The target is a NIPSNAP domain-containing protein.

Target sequence: MIVATIYYFDAPVEAGFLEFFEKTVNPAAIGSGATVLAYFTTEHSENTFPALPVREGENVFVWFARFNDAAAYERHIAALTQFPRWRDEISKELARCLKRPPEILKLWPTTRSLL

Starting antibody Fv, with each chain numbered sequentially: VH: DVQLQESGPSLVKPSQTLSLTCSVTGDSVRSGLWSWIRKFPGNRLEYMGYVFYRDTTNYNPSLKSRISITRDTSKNQYYLDLNSVTTEDTATYYCANEDFDYWGQGTLVTVSA VL: DIVLTQSPATLSVTPGNSVSLSCRASQSVSNYLHWYQQKSHESPRLLIKAASTRVSGIPSRFSGSGSGTDFTLSINSVETEDFGMYFCQQYNKLPYTFGGGTKLEIK

The two are predicted to dock like this:
Amino acid sequence: MIVATIYYFDAPVEAGFLEFFEKTVNPAAIGSGATVLAYFTTEHSENTFPALPVREGENVFVWFARFNDAAAYERHIAALTQFPRWRDEISKELARCLKRPPEILKLWPTTRSLL
Amino acid sequence: DVQLQESGPSLVKPSQTLSLTCSVTGDSVRSGLWSWIRKFPGNRLEYMGYVFYRDTTNYNPSLKSRISITRDTSKNQYYLDLNSVTTEDTATYYCANEDFDYWGQGTLVTVSA
Amino acid sequence: DIVLTQSPATLSVTPGNSVSLSCRASQSVSNYLHWYQQKSHESPRLLIKAASTRVSGIPSRFSGSGSGTDFTLSINSVETEDFGMYFCQQYNKLPYTFGGGTKLEIK
């Protein structure tokens, strides 16, 4: 199962947030059972075709993680929310940074996916 | 590799403010959690507090009214200010990174008249 | 504050023998406990993180076990460079706290 987590910001994603994610959020996710595959920020060039799932003008950071199944994801969430650095600092700082609560997409790779 | 180094006075008079600097190389103080710890004579360690992303702080309640931890991201440094010191604040002061796998060498600060 | 009690206060051992150092917490810290070594005039050196995970570069003769309130650091076949102070530290609840230490000495 692939889980995409989408963060929305009021302003372009800062270099400081990228460092915060890589140094703090990513290790907490991994230590709580996630296999982090990739993460991305919005590319702001005009789309040459119909709109992407993320609308033009939105400031987005998205990251993808693999879990064996939905139960593994739920165990990950339980472990993450009990992890002291997540519980005490990371989740609160995310709440301050983000325009709104994170959006979560739970996905299954198709048979031809390279994931 | 990440390196931390404490600097500041080795002698401070009672009632003054103890001010220390931690200089960081190999990592940025712009993100993460940056700690101060002290070791008293007799090998007792005390966690003093930290500064975190966007300048949020958490201090040991035993020091709350006297302690301030700040950072300067342009210099890649963070600081300890401990007000109204007494001889009981004589200790070796350490700075340490978020995961506690990198520590400074420590600086002995003596509080004496 | 969570109190960490380390025992024994001093442990004398002949090199080649194995030892265990105890850390007991006044309340559960889950597995959020670190072990450090500190030699004279040096800064603390992180040995074991999260109760049982050996830090990269730490010899395999060091191991950690336990969870909740009772934790153990084990040193198989102690070598002369292993003597010094050993501390546990909890990071489950602020303020983080350290144990009083165990001095490991030769003989």
């Amino acid at each position: 199962m692939i889980v995409a987590t989408i963060y929305y910001f009021d302003a372009p994603v800062e270099a400081g947030f990228l460092e915060f994610f890589e140094k703090t959020v990513n290790p907490a996710a991994i230590g709580s059972g996630a296999t982090v595959l990739a993460y991305f920020t919005t590319e702001h060039s005009e789309n040459t075709f119909p709109a992407l799932p993320v609308r033009e003008g939105e400031n987005v950071f998205v990251w993808f993680a693999r879990f064996n199944d939905a139960a593994a994801y739920e165990r990950h969430i339980a472990a993450l929310t009990q992890f002291p650095r997540w519980r005490d600092e990371i989740s609160k700082e995310l709440a301050r940074c983000l325009k709104r609560p994170p959006e979560i997409l739970k996905l299954w790779p198709t048979t031809r996916s390279l994931l | 590799d990440v390196q931390l180094q404490e600097s500041g006075p080795s002698l401070v008079k009672p009632s003054q403010t103890l001010s220390l600097t931690c200089s960081v190389t190999g990592d940025s103080v712009r993100s993460g959690l940056w700690s101060w710890i002290r070791k008293f004579p007799g090998n007792r360690l005390e966690y003093m507090g930290y500064v975190f992303y966007r300048d949020t702080t958490n201090y040991n309640p035993s020091l709350k009214s006297r302690i301030s931890i700040t950072r300067d991201t342009s210099k890649n440094q963070y600081y300890l200010d401990l007000n109204s010191v007494t001889t009981e604040d004589t200790a070796t002061y350490y700075c340490a990174n978020e995961d506690f796998d990198y520590w400074g060498q420590g600086t002995l600060v003596t509080v004496s008249a | 504050d969570i109190v960490l009690t380390q025992s024994p206060a001093t442990l004398s051992v002949t090199p080649g023998n194995s030892v265990s150092l105890s850390c007991r917490a006044s309340q559960s810290v889950s597995n959020y406990l670190h072990w450090y070594q500190q030699k004279s005039h040096e800064s603390p050196r992180l040995l074991i993180k999260a109760a049982s995970t050996r830090v990269s570069g730490i010899p395999s003769r060091f191991s950690g076990s336990g969870s909740g309130t009772d934790f153990t650091l084990s040193i198989n076949s102690v070598e002369t460079e292993d003597f010094g102070m050993y501390f546990c530290q909890q990071y489950n609840k602020l303020p983080y706290t350290f144990g009083g230490g165990t001095k490991l000495e030769i003989k």

All structures and binding effects here are computed, not measured, and may be mistaken.

The first variant changes VH phenylalanine 52 to leucine and VL tyrosine 32 to isoleucine. Phe52, in CDR-H2, lies against target Phe20, Thr24, Glu89 and Glu93, while Tyr32, in CDR-L1, rests on target Phe83 and Pro84. The predicted call against the starting design: far worse. No reliable bound arrangement emerges. Smaller aliphatic side chains probably cannot cover the surface these rings do, though either loss could be responsible.

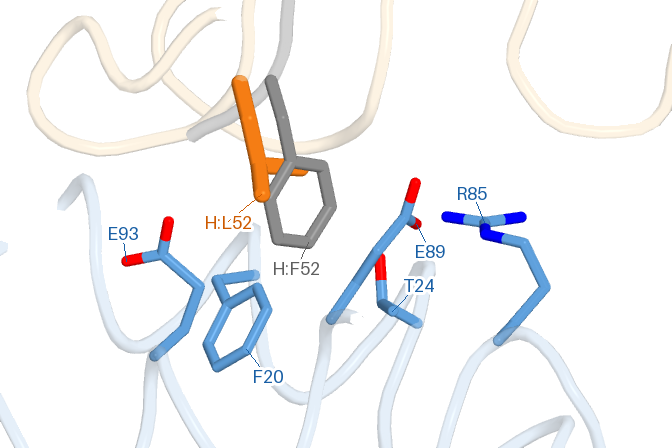
VH phenylalanine 52 to leucine near target Phe20, Thr24, Glu89 and Glu93, with the old side chain gray, the new one orange and target residues blue. Only one of the repeated predictions is pictured each time, with dashes for its possible hydrogen bonds; a bond that most other predictions lack is treated as absent in the text.

Next come VH threonine 56 to serine and VH glutamate 98 to aspartate. Thr56, in CDR-H2, grazes target Glu89, Glu93 and Arg96; Glu98, in CDR-H3, hydrogen-bonds to target Thr24 and forms a salt bridge with Arg85. In this variant, the modelled interaction is preserved, so the starting design stays. The shorter Asp98 loses Thr24 but keeps the salt bridge, which may be enough here.

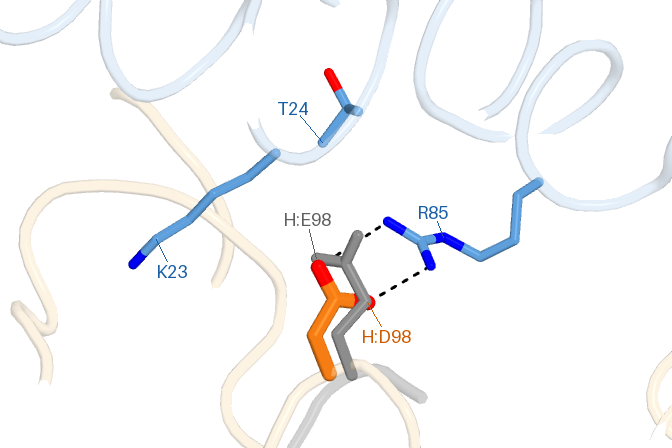
VH glutamate 98 to aspartate, with target Lys23, Thr24 and Arg85.

VH serine 31 to leucine is paired with VH phenylalanine 52 to aspartate. Ser31, in CDR-H1, touches target Glu19 and Phe20 and makes a backbone hydrogen bond to Lys23; Phe52 spans target Phe20, Thr24, Glu89 and Glu93. Introduced into the binder, the pair gives a predicted affinity that is severely compromised. The complex cannot be placed with confidence. Trading a ring for a negative charge beside two glutamates is a plausible cause, although Leu31 may contribute.

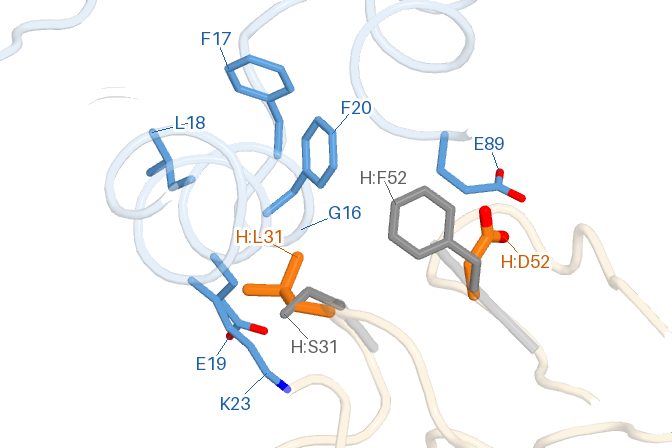
VH phenylalanine 52 to aspartate and serine 31 to leucine, laid onto the earlier pose beside target Glu19, Phe20, Lys23 and Glu89.

VH leucine 33 to phenylalanine and VL tyrosine 91 to phenylalanine alter CDR-H1 and CDR-L3 residues that only brush target Arg85 and Pro84, respectively. When both are applied, predicted contact with the target strengthens, and this becomes the running best. VH Phe33 now nestles against target Arg85, Glu89 and Ile90, while VL Phe91 remains marginal. The ring at 33 likely fills space that leucine leaves open, and the gain comes even though VH Glu98 loses its salt bridge.

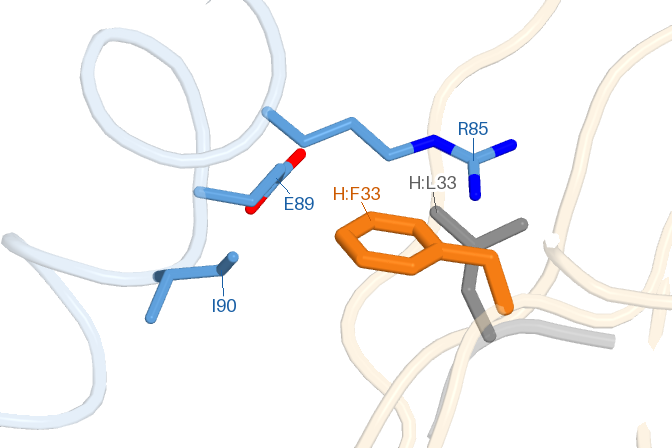
VH leucine 33 to phenylalanine, with target Arg85, Glu89 and Ile90.

VH serine 28 to alanine, at a CDR-H1 residue whose backbone hydrogen-bonds to target Lys23, comes with VH phenylalanine 33 to leucine, at the ring touching target Arg85, Glu89 and Ile90. The binder carrying both is predicted to underperform the running best. Ala28 loses the hydrogen bond and Leu33 has no lasting contact, although the VH Glu98 salt bridge returns. This fits a useful role for Phe33 without isolating it.

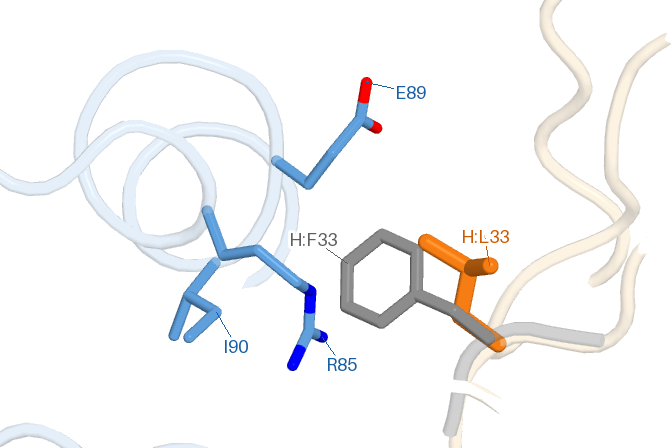
VH phenylalanine 33 to leucine, with target Arg85, Glu89 and Ile90.

Now take VH arginine 30 to asparagine with VL asparagine 92 to methionine. Arg30, in CDR-H1, forms a salt bridge with target Glu19, and the backbone of Asn92, in CDR-L3, hydrogen-bonds to target Arg87. Computed binding resembles that of the running best, and neither change is kept. Asn30 hydrogen-bonds to Glu19, apparently an adequate substitute. Met92 retains the backbone bond, which needs no particular side-chain group.

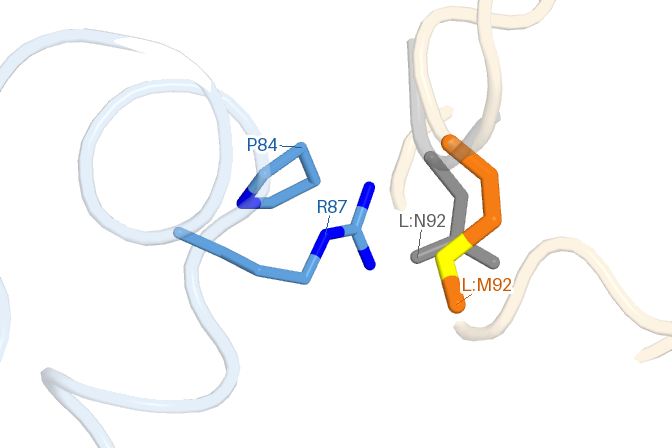
VL asparagine 92 to methionine, with target Pro84 and Arg87.

The next changes are VH serine 31 to glutamate and VL phenylalanine 91 to methionine. Ser31 contacts target Glu19 and Lys23, and Phe91 skims target Pro84. The predicted call: no real difference, so the running best stands. Glu31 lies along target Glu19, Phe20 and Lys23, Met91 stays peripheral, and VH Glu98 regains its salt bridge. Repulsion between Glu31 and Glu19 may cancel the added contact.

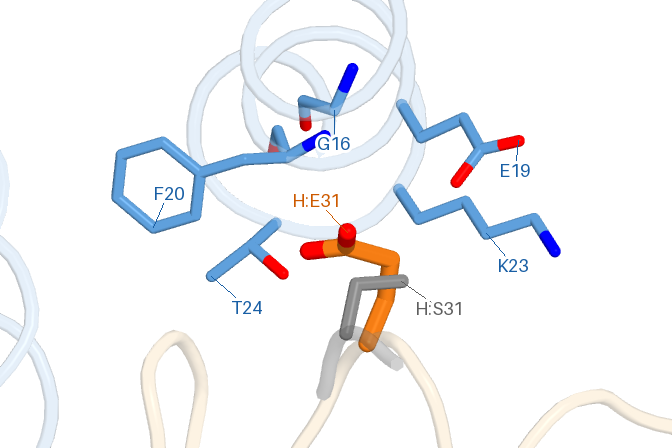
VH serine 31 to glutamate, with target Glu19, Phe20 and Lys23.

VH aspartate 99 to serine accompanies VL tyrosine 32 to leucine. Asp99, in CDR-H3, only just reaches target Arg85, whereas Tyr32 covers target Phe83 and Pro84. In this variant, the modelled interaction is greatly weakened, with no dependable structure for the complex. Suspicion falls on Tyr32, which has the more substantial contacts, but losing a charge near Arg85 could also matter.

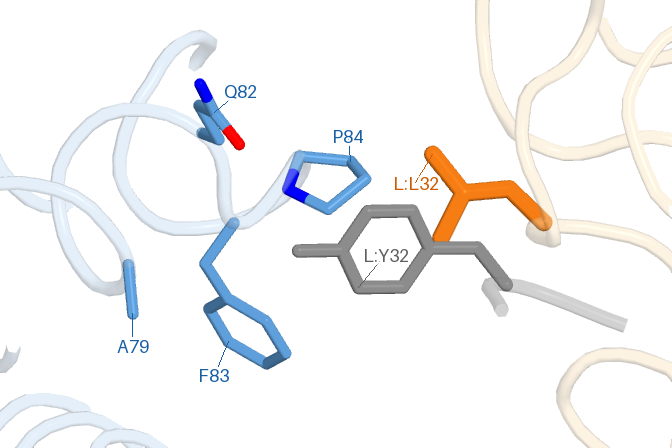
VL tyrosine 32 to leucine, with target Gln82, Phe83 and Pro84.

VL tyrosine 32 to glutamine is combined with VL tyrosine 96 to phenylalanine. The first tyrosine sits on target Phe83 and Pro84; the second, in CDR-L3, grazes target Arg85. Together they give a predicted affinity that is badly compromised, again without a trustworthy bound structure. Isoleucine, leucine and glutamine at VL 32 have each accompanied a large loss, with different partner changes, which suggests this patch needs a flat aromatic face.

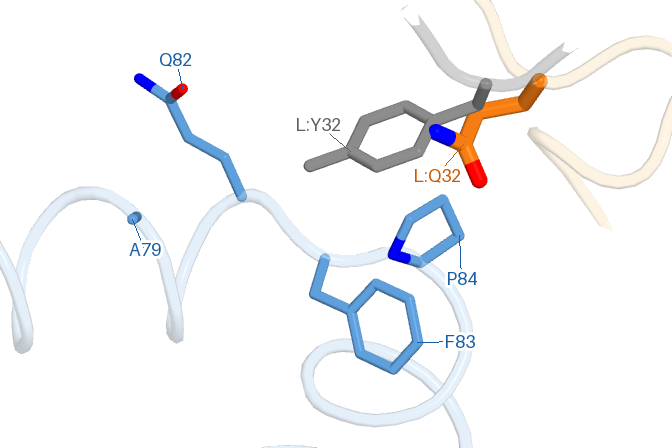
VL tyrosine 32 to glutamine, with target Gln82, Phe83 and Pro84.

Another variant has VH threonine 56 to leucine and VH aspartate 99 to serine. In the running best, Thr56 hydrogen-bonds to target Arg96 and Asp99 lightly touches target Arg85. With these applied, contact with the target is expected to weaken. Leucine has no hydroxyl for that bond, Ser99 stays marginal, and VH Arg54 ends up near the like-charged target Arg96. The loss is milder than when Ser99 comes with VL Leu32, further implicating the VL ring in that earlier result.

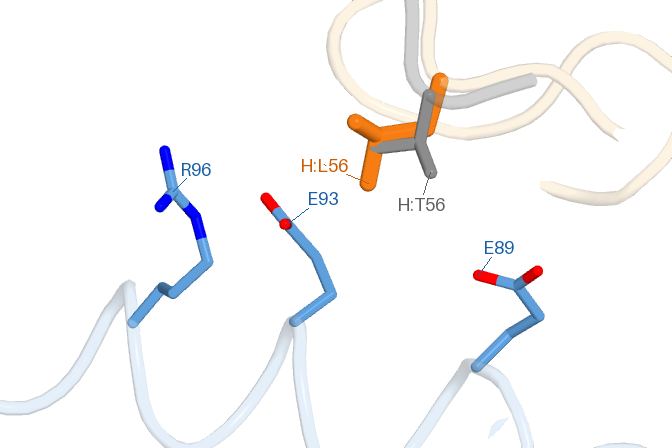
VH threonine 56 to leucine, with target Glu89, Glu93 and Arg96.

VH phenylalanine 33 to aspartate goes with VH phenylalanine 100 to tyrosine. Phe33 lies against target Arg85, Glu89 and Ile90, and Phe100, in CDR-H3, brushes Arg85. This binder underperforms the running best in predicted binding. Asp33 forms a salt bridge with Arg85 but sits close to the negative Glu89, VH Phe52 loses target Ile90, and Tyr100 makes no persistent contact. One charge pair seems a poor exchange for nonpolar packing on this mixed surface.

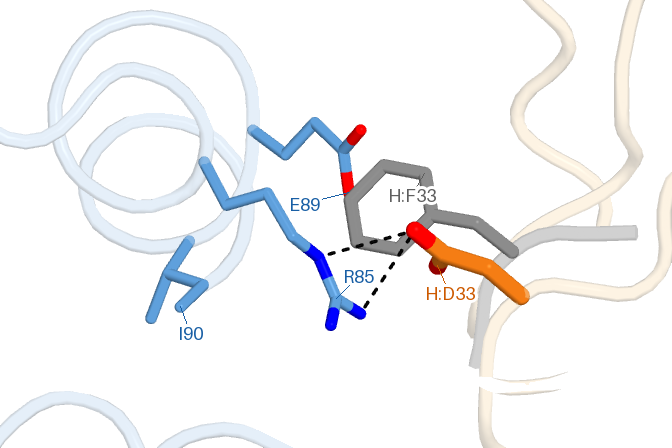
VH phenylalanine 33 to aspartate, with target Arg85, Glu89 and Ile90.

VH arginine 30 to lysine and VL tyrosine 32 to phenylalanine involve the salt bridge to target Glu19 and the ring on target Phe83 and Pro84. Modelled binding is much like that of the running best, which stays. Lys30 leans on Glu19, and Phe32 covers target Gln82, Phe83 and Pro84. At VL 32, the ring appears to matter much more than the hydroxyl.

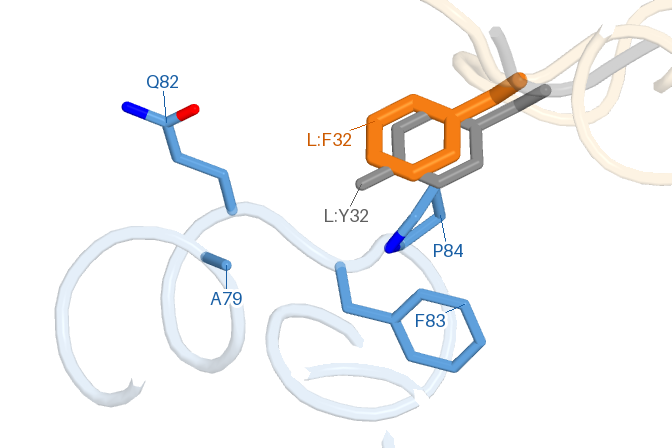
VL tyrosine 32 to phenylalanine, with target Gln82, Phe83 and Pro84.

Next are VH arginine 30 to serine and VH phenylalanine 100 to glutamine. Arg30 pairs with target Glu19, and Phe100 has only glancing contact with target Arg85. The predicted call: better, and both changes carry forward. Ser30 hydrogen-bonds to Glu19, while Gln100 has no stable contact. Elsewhere, VH Glu98 trades a backbone hydrogen bond to Arg85 for a salt bridge, VL Tyr32 bonds to the backbone of target Gln82, and VL Phe91 settles on target Pro84. The benefit may therefore be indirect, through resettling of neighbouring loops.

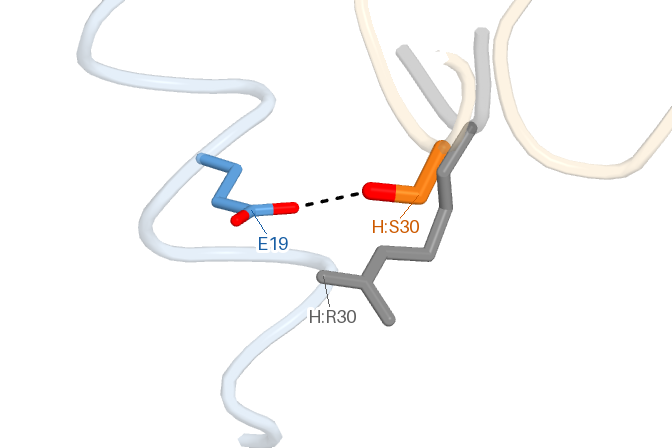
VH arginine 30 to serine, with target Glu19.

On that background come VH serine 30 to isoleucine and VL lysine 93 to glutamate. Ser30 hydrogen-bonds to target Glu19, and Lys93, in CDR-L3, has no regular target partner. In this variant, the computed interaction is strengthened, making it the running best. Ile30 merely grazes target Gly16 and Glu19, and Glu93 stays unengaged. VH Ser31 picks up a hydrogen bond to Glu19, while VL Asn92 loses one to target Arg87. These contacts do not clearly explain the gain.

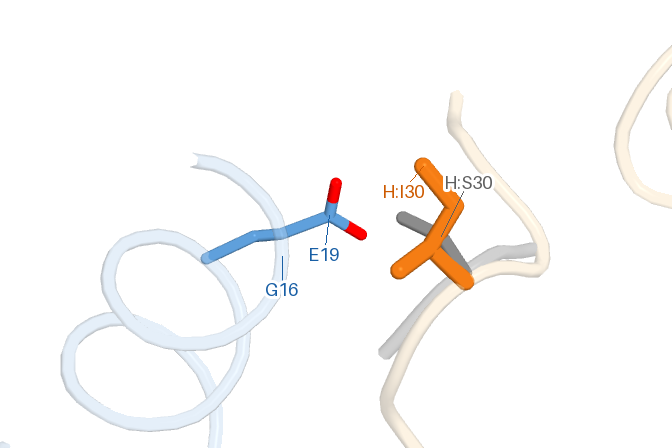
VH serine 30 to isoleucine, with target Gly16 and Glu19.

VH phenylalanine 33 to tryptophan is tried with VH phenylalanine 52 to isoleucine. Both rings touch target Glu89 and Ile90, with Phe33 also reaching Arg85 and Phe52 reaching Phe20, Thr24 and Glu93. The pair gives a predicted affinity that is reduced. Trp33 keeps its contacts and adds target Thr24, but Ile52 holds only Glu89, and VL Tyr96 no longer lies against Arg85. Lost coverage at VH 52 is the likeliest cause.

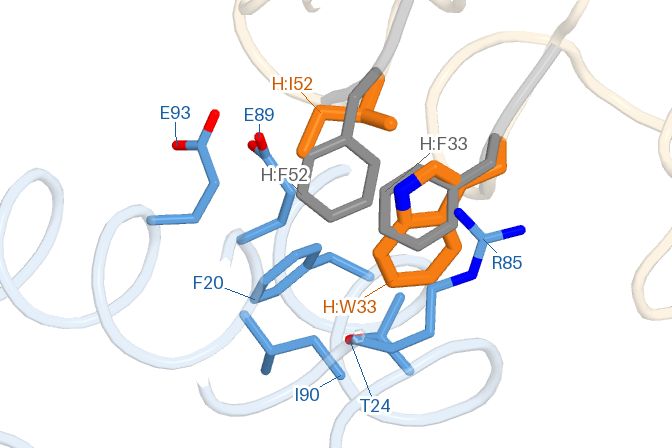
VH phenylalanine 33 to tryptophan and phenylalanine 52 to isoleucine, with target Phe20, Thr24, Arg85, Glu89 and Ile90.

VH phenylalanine 52 to tryptophan replaces that same ring between target Phe20 and Glu93, and VL glutamate 93 to isoleucine replaces a residue without lasting contact. When both are applied, binding is expected to weaken. Trp52 hydrogen-bonds to target Glu89 but loses Thr24, and VH Phe33, Tyr53 and Arg54 lose packing against target Ile90, Cys97 and Glu93, respectively. VL Ile93 skims target Arg87, and its neighbours gain contacts. The bulkier indole may be displacing the residues around it.

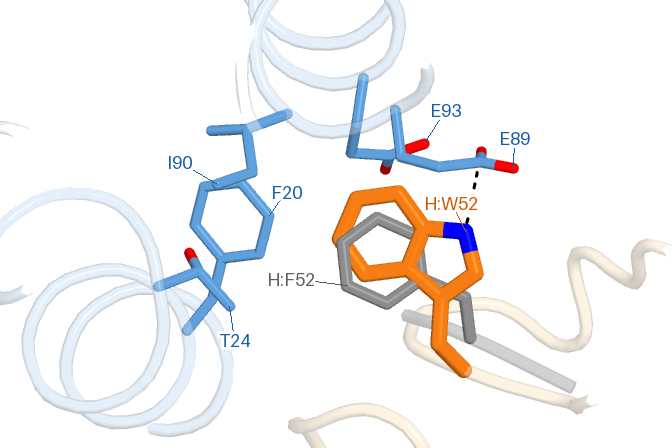
VH phenylalanine 52 to tryptophan, with target Phe20, Thr24, Glu89, Ile90 and Glu93.

VH threonine 56 to serine now comes with VL tyrosine 96 to arginine. Here Thr56 hydrogen-bonds to target Glu93, and Tyr96 both bonds to and rests on target Arg85. The binder carrying them is predicted to match the running best and is not kept. Ser56 bonds to target Arg96 instead. The new VL arginine sits near the like-charged Arg85, and VH Glu98 loses its salt bridge. Fresh contacts from VH Tyr53 to target Phe17 and VL Leu94 to target Glu89 may compensate.

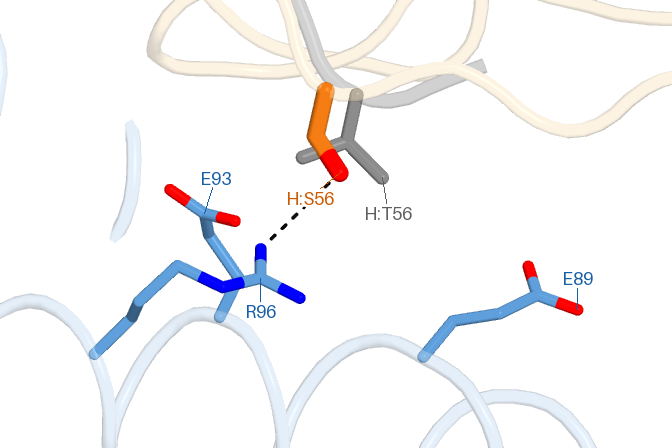
VH threonine 56 to serine, with target Glu89, Glu93 and Arg96.

VH valine 29 to isoleucine, at a CDR-H1 position with no consistent target contact, is paired with VL tyrosine 96 to arginine, at the ring bonded to target Arg85. Predicted binding resembles that of the running best, so neither is adopted. Ile29 remains uninvolved, and the arginine again comes with the lost salt bridge and the added VH Tyr53 and VL Leu94 contacts. The repeat suggests that the arginine drives this roughly even trade.

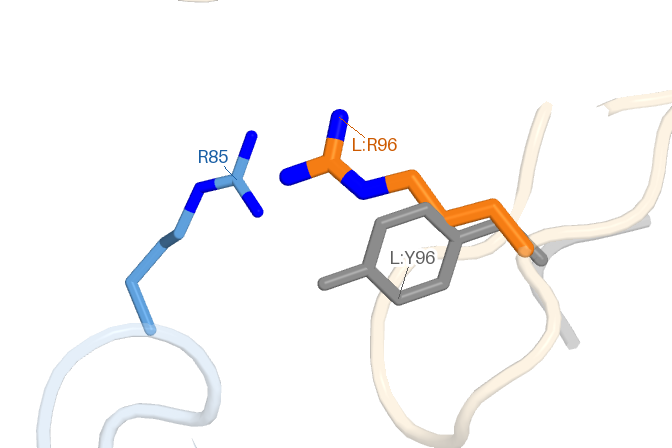
VL tyrosine 96 to arginine, with target Arg85.

The best design overall carries VH arginine 30 to isoleucine, leucine 33 to phenylalanine and phenylalanine 100 to glutamine, plus VL tyrosine 91 to phenylalanine and lysine 93 to glutamate. It is predicted to bind far better than the start, with moderate confidence in the modelled interface.

Final sequence: VH: DVQLQESGPSLVKPSQTLSLTCSVTGDSVISGFWSWIRKFPGNRLEYMGYVFYRDTTNYNPSLKSRISITRDTSKNQYYLDLNSVTTEDTATYYCANEDQDYWGQGTLVTVSA VL: DIVLTQSPATLSVTPGNSVSLSCRASQSVSNYLHWYQQKSHESPRLLIKAASTRVSGIPSRFSGSGSGTDFTLSINSVETEDFGMYFCQQFNELPYTFGGGTKLEIK

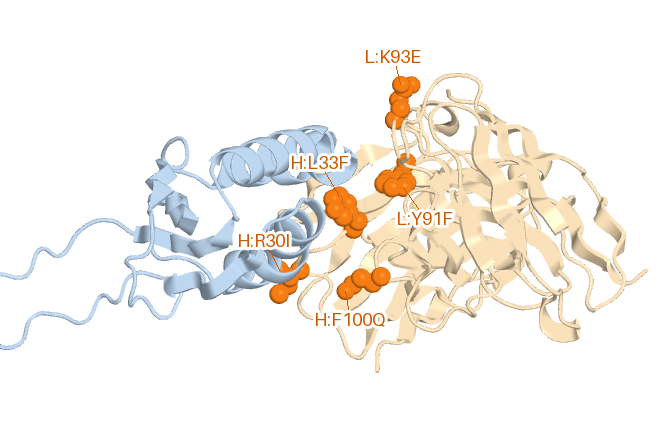
The final complex, with the target pale blue, the binder pale orange and side chains that differ from the start as orange spheres.

Against this largely helical site, the predictions favor well-fitted aromatic rings: phenylalanine at VH 52, spanning target Phe20, Thr24, Glu89, Ile90 and Glu93; phenylalanine at VH 33, against target Arg85, Glu89 and Ile90; and tyrosine or phenylalanine at VL 32, over target Phe83 and Pro84. VH Tyr50, Tyr53 and Arg54 also carry contacts, though no variant tests them.

Around the rings, the favored design is polar. VH Asp27, Ser28 and Ser31 engage target Glu19 and Lys23, a small hydroxyl side chain at VH 56 reaches target Glu93 or Arg96, and acids at VH 98 and 99 pair with target Arg85. VH 30 needs no positive charge, and VH 100 needs no ring.

The predictions argue against aliphatic, acidic or oversized residues at VH 52, leucine or aspartate at VH 33, leucine at VH 56, and losing the ring at VL 32. Because every variant pairs two changes, these single-position preferences remain inferences.